# Designing a nanobody against a bacterial response regulator

The target is a response regulator from Alphaproteobacteria: MARELEIAVIDDDESFRVALVESLQSLGYQAVGFSSAEEYIESPQSRLFDCLVSDIHMPGVTGWDLITHMAGEGEGVPIILITGRSDRSFEAKANAAGAVSLLRKPFEINELVRHIETAVQE

The starting nanobody, numbered sequentially along its chain, is: EVQVVESGGGLVQPGGSLRLSCAASGFTSGWVIAILAWYRQAPGNQHERVAIIGSEGNAAYRDSVKGRFTISRDNAKNTGYLQMNSLKSEDTAVYYCATDVPNILRPGDAFSYWGQGTQVTVSS

Folding the sequences together gives this model.
Amino acid sequence: MARELEIAVIDDDESFRVALVESLQSLGYQAVGFSSAEEYIESPQSRLFDCLVSDIHMPGVTGWDLITHMAGEGEGVPIILITGRSDRSFEAKANAAGAVSLLRKPFEINELVRHIETAVQE
Amino acid sequence: EVQVVESGGGLVQPGGSLRLSCAASGFTSGWVIAILAWYRQAPGNQHERVAIIGSEGNAAYRDSVKGRFTISRDNAKNTGYLQMNSLKSEDTAVYYCATDVPNILRPGDAFSYWGQGTQVTVSS
């Protein structure tokens, strides 16, 4: 597809965020990193992204809070949550909150890509 | 109708303290403030975020206020606070409270509710 997908990557861990953004860019995505959810919320580009990939546990606004903020009937940007914790209750909570999916760190980049491609296909 | 009202501003000397309150009312049921933020705007400047607190109490601050300002919330009262200590002349601004609530449907990317602002003036 010639269309370039715009992916926001939101994670306060700089090493992980940079690596993920670079991996997505090497695969042809227009990935942009944000060090916090509030940085994303205040970005003038926030409405231009096709999909958000956000860590759950961040200072200030968490991934849970971000889903609540972005909630909108029928027009919300899909959100994929990522976490470094092994709490199994998070999958059920993520689904109930309206996240498209939940991935545990570490994950294979192709797994994330499959979730992104599914989320953006109307 | 949801209303957000700030209070607690005023005139204070450098080094002094003020506590701002942000009261949210008009919710139709037991909704709780999801995200609460304090912004400020000095004349001729853009709004800048001073502090933000999420639903679980996680807080983040602008670097220039870290260690001097503390954001907090009382979910039972749908009220947020900004404790401002060691105030400096550069803290002079109109302070705005901004908030979202869970599961409110809206078409924007900004916070759902903003107060009209409270003036803080730090002058000797």

Every structure and outcome here comes from computed predictions, not measurements.

## 1. E56D/I104V

The binder's E56, in CDR2, forms a salt bridge with target K93, while I104, in CDR3, has no stable partner. Does E56D/I104V improve predicted binding?

No, it makes it worse, and the starting design remains the incumbent. The mutant cannot be placed reliably on the target. The shorter aspartate may struggle to reach K93, but either change could be responsible.

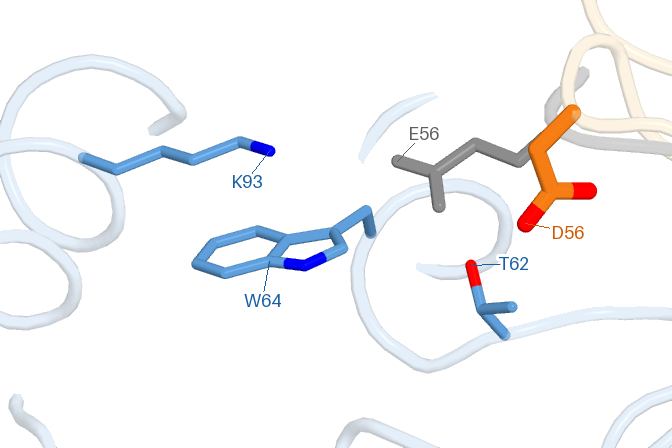
E56D overlaid on the earlier pose, with the old side chain gray, the new one orange, and target T62, W64 and K93 blue. Dashes in these pictures mark polar contacts in a single prediction; a bond that most other predictions lack is treated as absent in the text.

## 2. I35S/D100H

In CDR1, I35 rests against target V61 and D65; in CDR3, D100 hydrogen-bonds to target H69. Would you call I35S/D100H a gain or a loss for modelled binding?

Seemingly a loss, with no dependable pose. Serine gives up nonpolar surface and histidine replaces a negative charge with a ring, so both are plausible culprits.

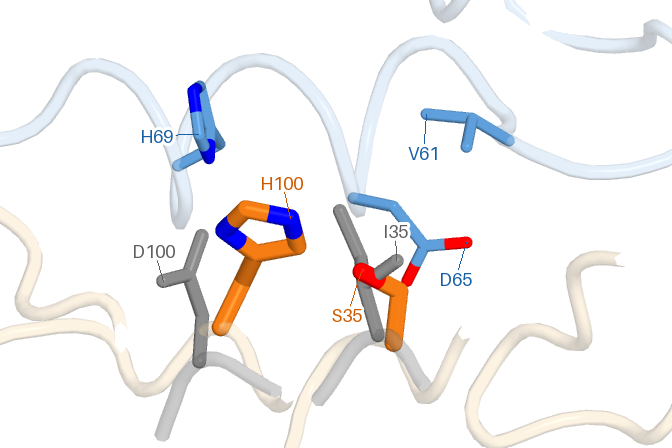
I35S/D100H overlaid on the earlier pose, near target V61, D65 and H69.

## 3. I35L

I35L alone keeps a nonpolar side chain beside target V61 and D65. Is the predicted binder better, worse or equivalent?

Worse, and its placement is uncertain. Leucine matches isoleucine in size but branches farther from the backbone, which suggests that shape matters in these surroundings.

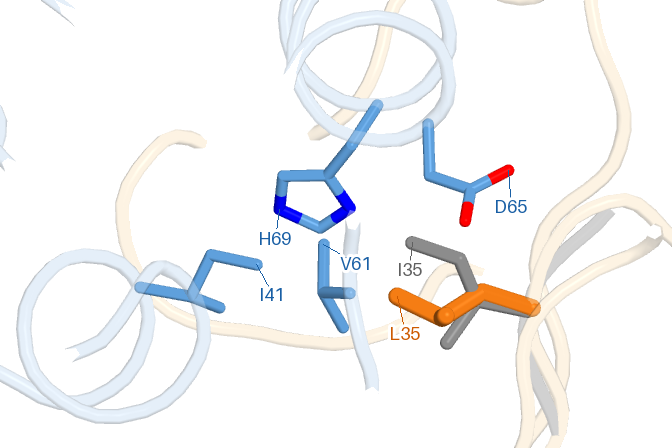
I35L overlaid on the earlier pose, near target I41, V61, D65 and H69.

## 4. I104R

The nonpolar I104 sits in CDR3 without lasting contact with the target. Does I104R improve computed binding?

Yes, and this mutant becomes the incumbent. The binder shifts, forming backbone-to-backbone hydrogen bonds from R104 and L105 to target H69, and from N103 to target T68. L105 also meets target I41, while D100 loses its bond to H69. Since the new bonds use the main chain, arginine probably helps by favoring a different loop arrangement.

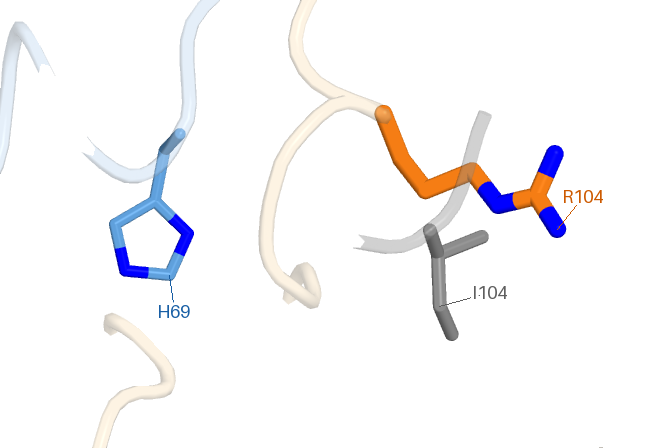
I104R near target H69, with the old binder overlaid on the new pose.

## 5. D100S

D100 in CDR3 now only grazes target H69. Do you expect D100S to be a gain or a loss for binding?

Seemingly neither; the prediction is a wash, and the incumbent stays. S100 hydrogen-bonds to H69, but backbone bonds from R104 to target H69 and from L105 to target A71 disappear. The gain and losses may cancel.

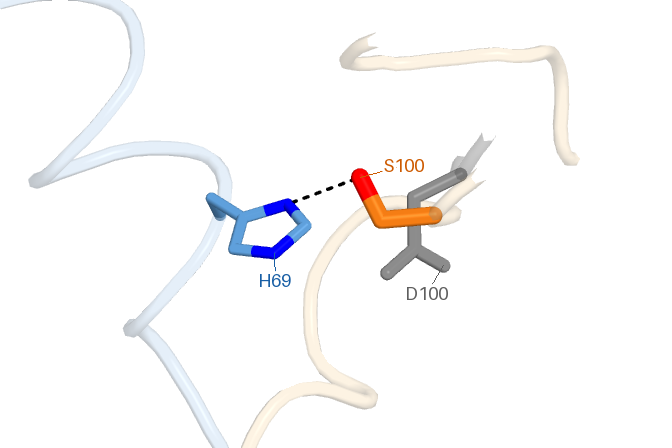
D100S beside target H69.

## 6. I35Y

The incumbent's I35 nestles among target V61, D65 and H69. Is I35Y predicted to make a better, worse or equivalent binder?

A far worse one, with no credible pose. Tyrosine's large, rigid ring probably does not fit the space that isoleucine occupies.

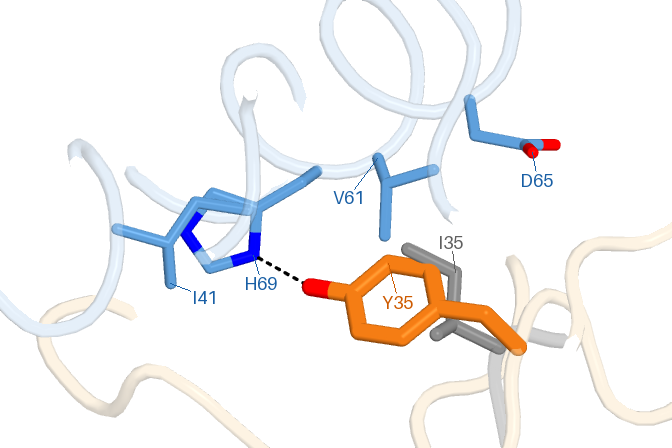
I35Y among target I41, V61, D65 and H69.

## 7. G108H

G108 in CDR3 uses its backbone to hydrogen-bond with target I41 and S46. Does G108H improve modelled binding?

No, it weakens it. H108 leans on target R47 instead, and the backbone bonds from R104 and L105 to target H69 vanish, as does that from L105 to target A71. Glycine may permit a bend that histidine cannot easily adopt.

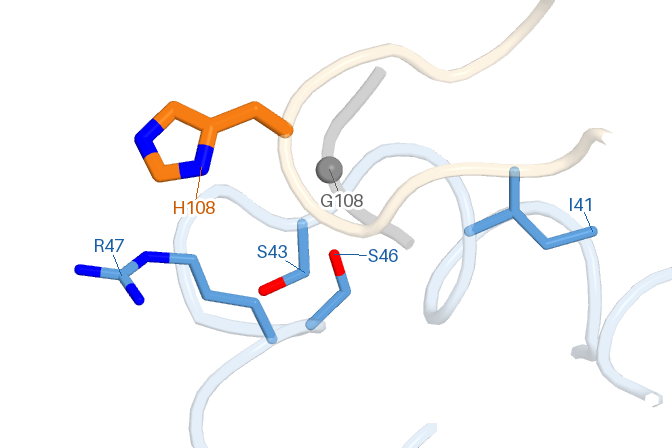
G108H near target I41, S43, S46 and R47.

## 8. I33M/I35Y

In CDR1, I33 just brushes target H69, while I35 contacts target V61, D65 and H69. In your view, is I33M/I35Y a gain or a loss for predicted binding?

Seemingly a large loss, and no trustworthy complex emerges. I35Y alone does similar damage, so tyrosine is the likely cause, and methionine fails to rescue it.

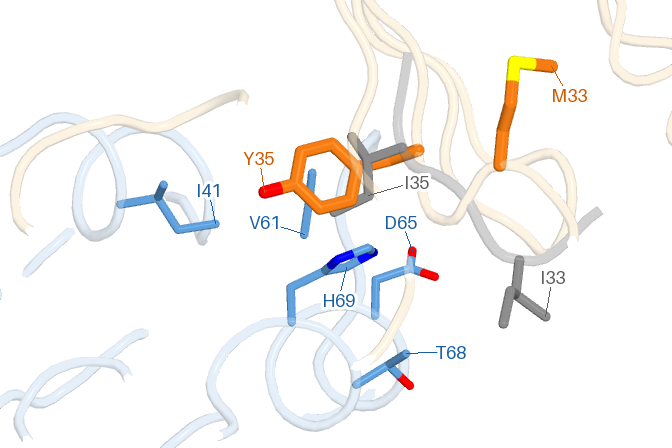
I33M/I35Y near target V61, D65, T68 and H69.

## 9. S55Y

S55 in CDR2 hydrogen-bonds to target D65 through both backbone and side chain. How does S55Y fare in the prediction: better, worse or equivalent?

Far worse, with no reliable placement. Tyrosine keeps a hydroxyl but carries it much farther out, probably sacrificing serine's close bond and crowding the site.

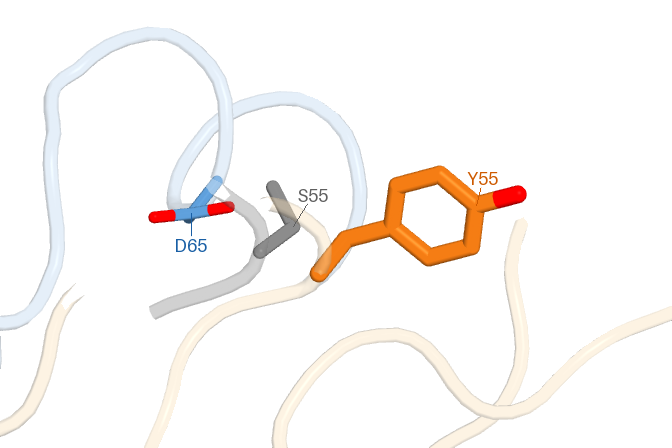
S55Y beside target D65.

## 10. S55H/R106D

While S55 holds target D65, R106 in CDR3 lies against target A71. Does S55H/R106D improve predicted binding?

No, it makes it worse. H55 keeps only the backbone bond, and D106 finds no steady partner. The pose shifts, bringing A34 against target T68 and restoring D100's bond to target H69, but separating E56, N58 and A60 from target K93, M58 and P59, respectively. A loosened CDR2 may contribute, though the effects of the two changes cannot be separated.

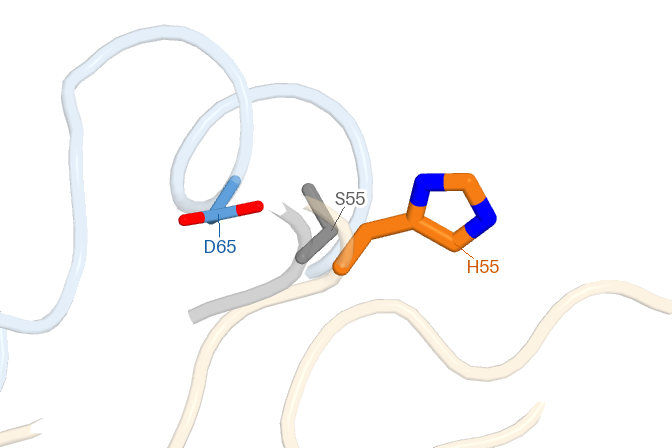
S55H beside target D65.

## 11. A60H/P107S

A60 in CDR2 touches target P59. P107 in CDR3 fits against target Y40, S46, R47 and M70, and its backbone bonds to R47. Would you judge A60H/P107S a gain or a loss for computed binding?

Seemingly a loss, leaving the pose unresolved. Serine may forfeit proline's packing and rigidity, or histidine may be too bulky near P59.

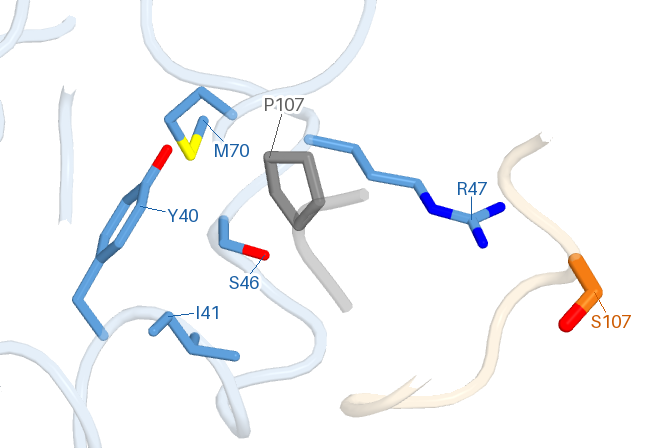
P107S overlaid on the earlier pose, near target Y40, S46, R47 and M70.

## 12. A34Q/E56F

A34 in CDR1 scarcely reaches target H69, and E56 pairs with target K93. Should A34Q/E56F be expected to bind better, worse or equally well?

Far worse, according to the prediction, which offers no convincing pose. Phenylalanine cannot form the salt bridge, and glutamine may crowd the target helix carrying H69. Either could dominate.

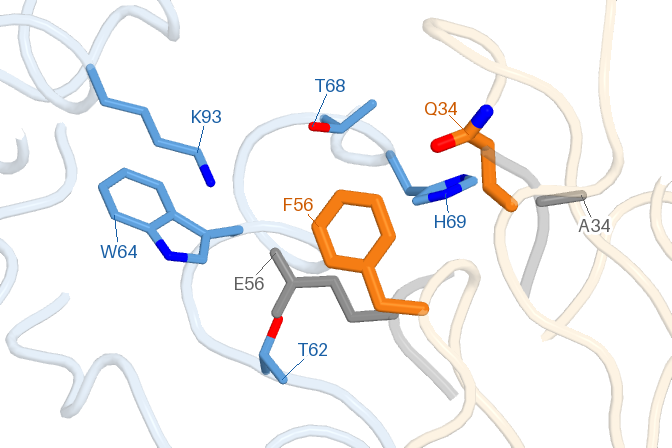
A34Q/E56F overlaid on the earlier pose, near target W64, T68, H69 and K93.

## 13. R106N/P107I

In CDR3, R106 contacts target A71, and P107 sits among target Y40, S46, R47 and M70. Does R106N/P107I improve modelled binding?

No, it lowers it. N106 makes no lasting contact, and I107 retains only packing with R47. D100 regains its bond to target H69, but R104 and L105 lose theirs, and L105 leaves target I41. Proline's ring may have helped shape the loop, although neither change is tested alone.

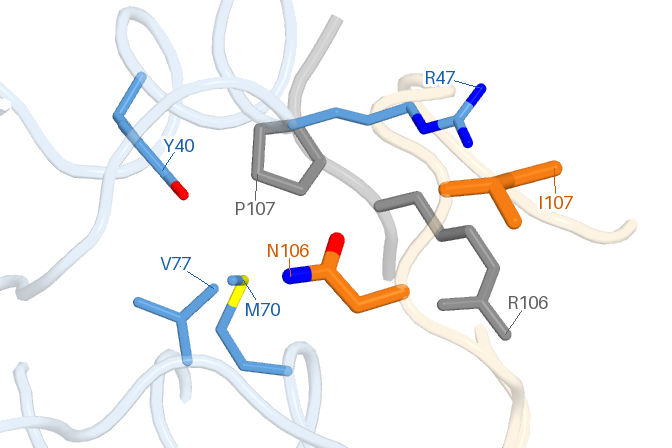
R106N/P107I near target Y40, R47, M70 and V77, with the old binder overlaid on the new pose.

## 14. V101G

The backbone of V101 in CDR3 hydrogen-bonds to target H69. Is V101G, which removes the side chain, a gain or a loss for predicted binding?

Seemingly a gain, and it joins I104R in the incumbent. G101 merely skims target G72, but the binder moves: A34 meets target T68, and D100 packs against and bonds to H69. E56, N58 and A60 lose their links to target K93, M58 and P59. Glycine's flexibility may let the loop settle more comfortably. The poorer S55H/R106D mutant makes the same exchanges, so these contacts alone do not explain the gain.

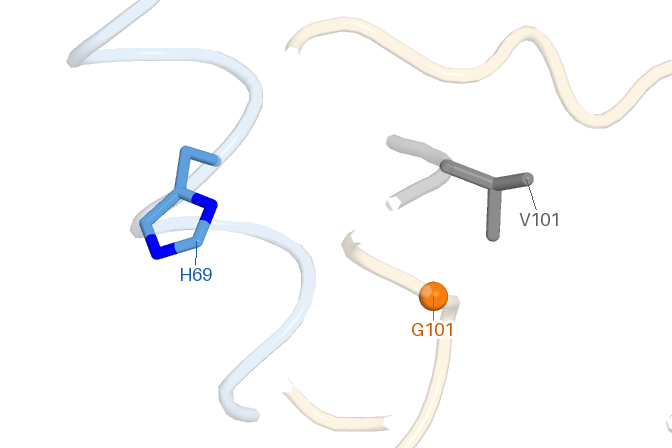
V101G near target H69.

## 15. I35L/A60S

I35 still lies against target V61, D65 and H69, while A60 now only brushes target E38 and G60. Is I35L/A60S predicted to be a better, worse or equivalent binder?

A better one, and both changes are kept. L35 touches the same residues, S60 hydrogen-bonds to E38, and framework R49 gains packing against target E42. S55 loses its bonds to D65, and N58 leaves G60. Since I35L alone hurts the starting design, either serine's new bond outweighs that cost or the shifted pose accommodates leucine.

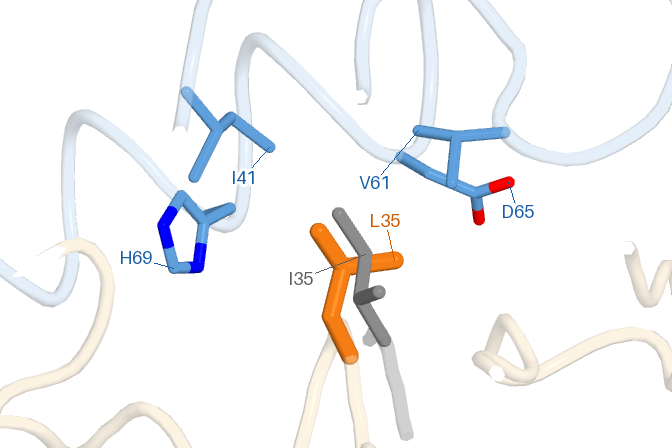
I35L among target I41, V61, D65 and H69.

## What the predictions favor

The best design carries I35L/A60S/V101G/I104R and has a confidently modelled interface, with far better predicted binding than the start: EVQVVESGGGLVQPGGSLRLSCAASGFTSGWVIALLAWYRQAPGNQHERVAIIGSEGNASYRDSVKGRFTISRDNAKNTGYLQMNSLKSEDTAVYYCATDGPNRLRPGDAFSYWGQGTQVTVSS

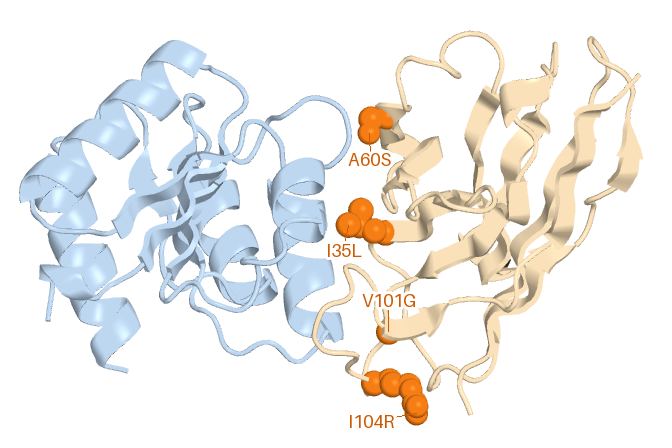
The final complex, with the target pale blue, the binder pale orange and the changed side chains as orange spheres.

Against the target's acidic E38 and E42, the predictions favor hydrogen-bond donors and positive charge. The binder's Y39 bonds to E42, R49 forms a salt bridge with it, and S60 bonds to E38. Around target V61, they favor medium-sized aliphatic side chains, supplied by L35 and I52.

Target H69 is the other hub. The binder's A34, L35 and F111 pack around it, while D100 and the backbone of A110 provide hydrogen bonds. The backbone of D109 holds target R47. Glycine at binder position 101 and arginine at 104 are also favored, apparently for their influence on loop shape.

The predictions argue most clearly against tyrosine at binder positions 35 and 55, and also against histidine at 108. Paired changes suggest caution about enlarging A34 or replacing E56, R106 or P107. Preferences may depend on the rest of the binder, so a conservative change that loses once can deserve another try after the pose moves.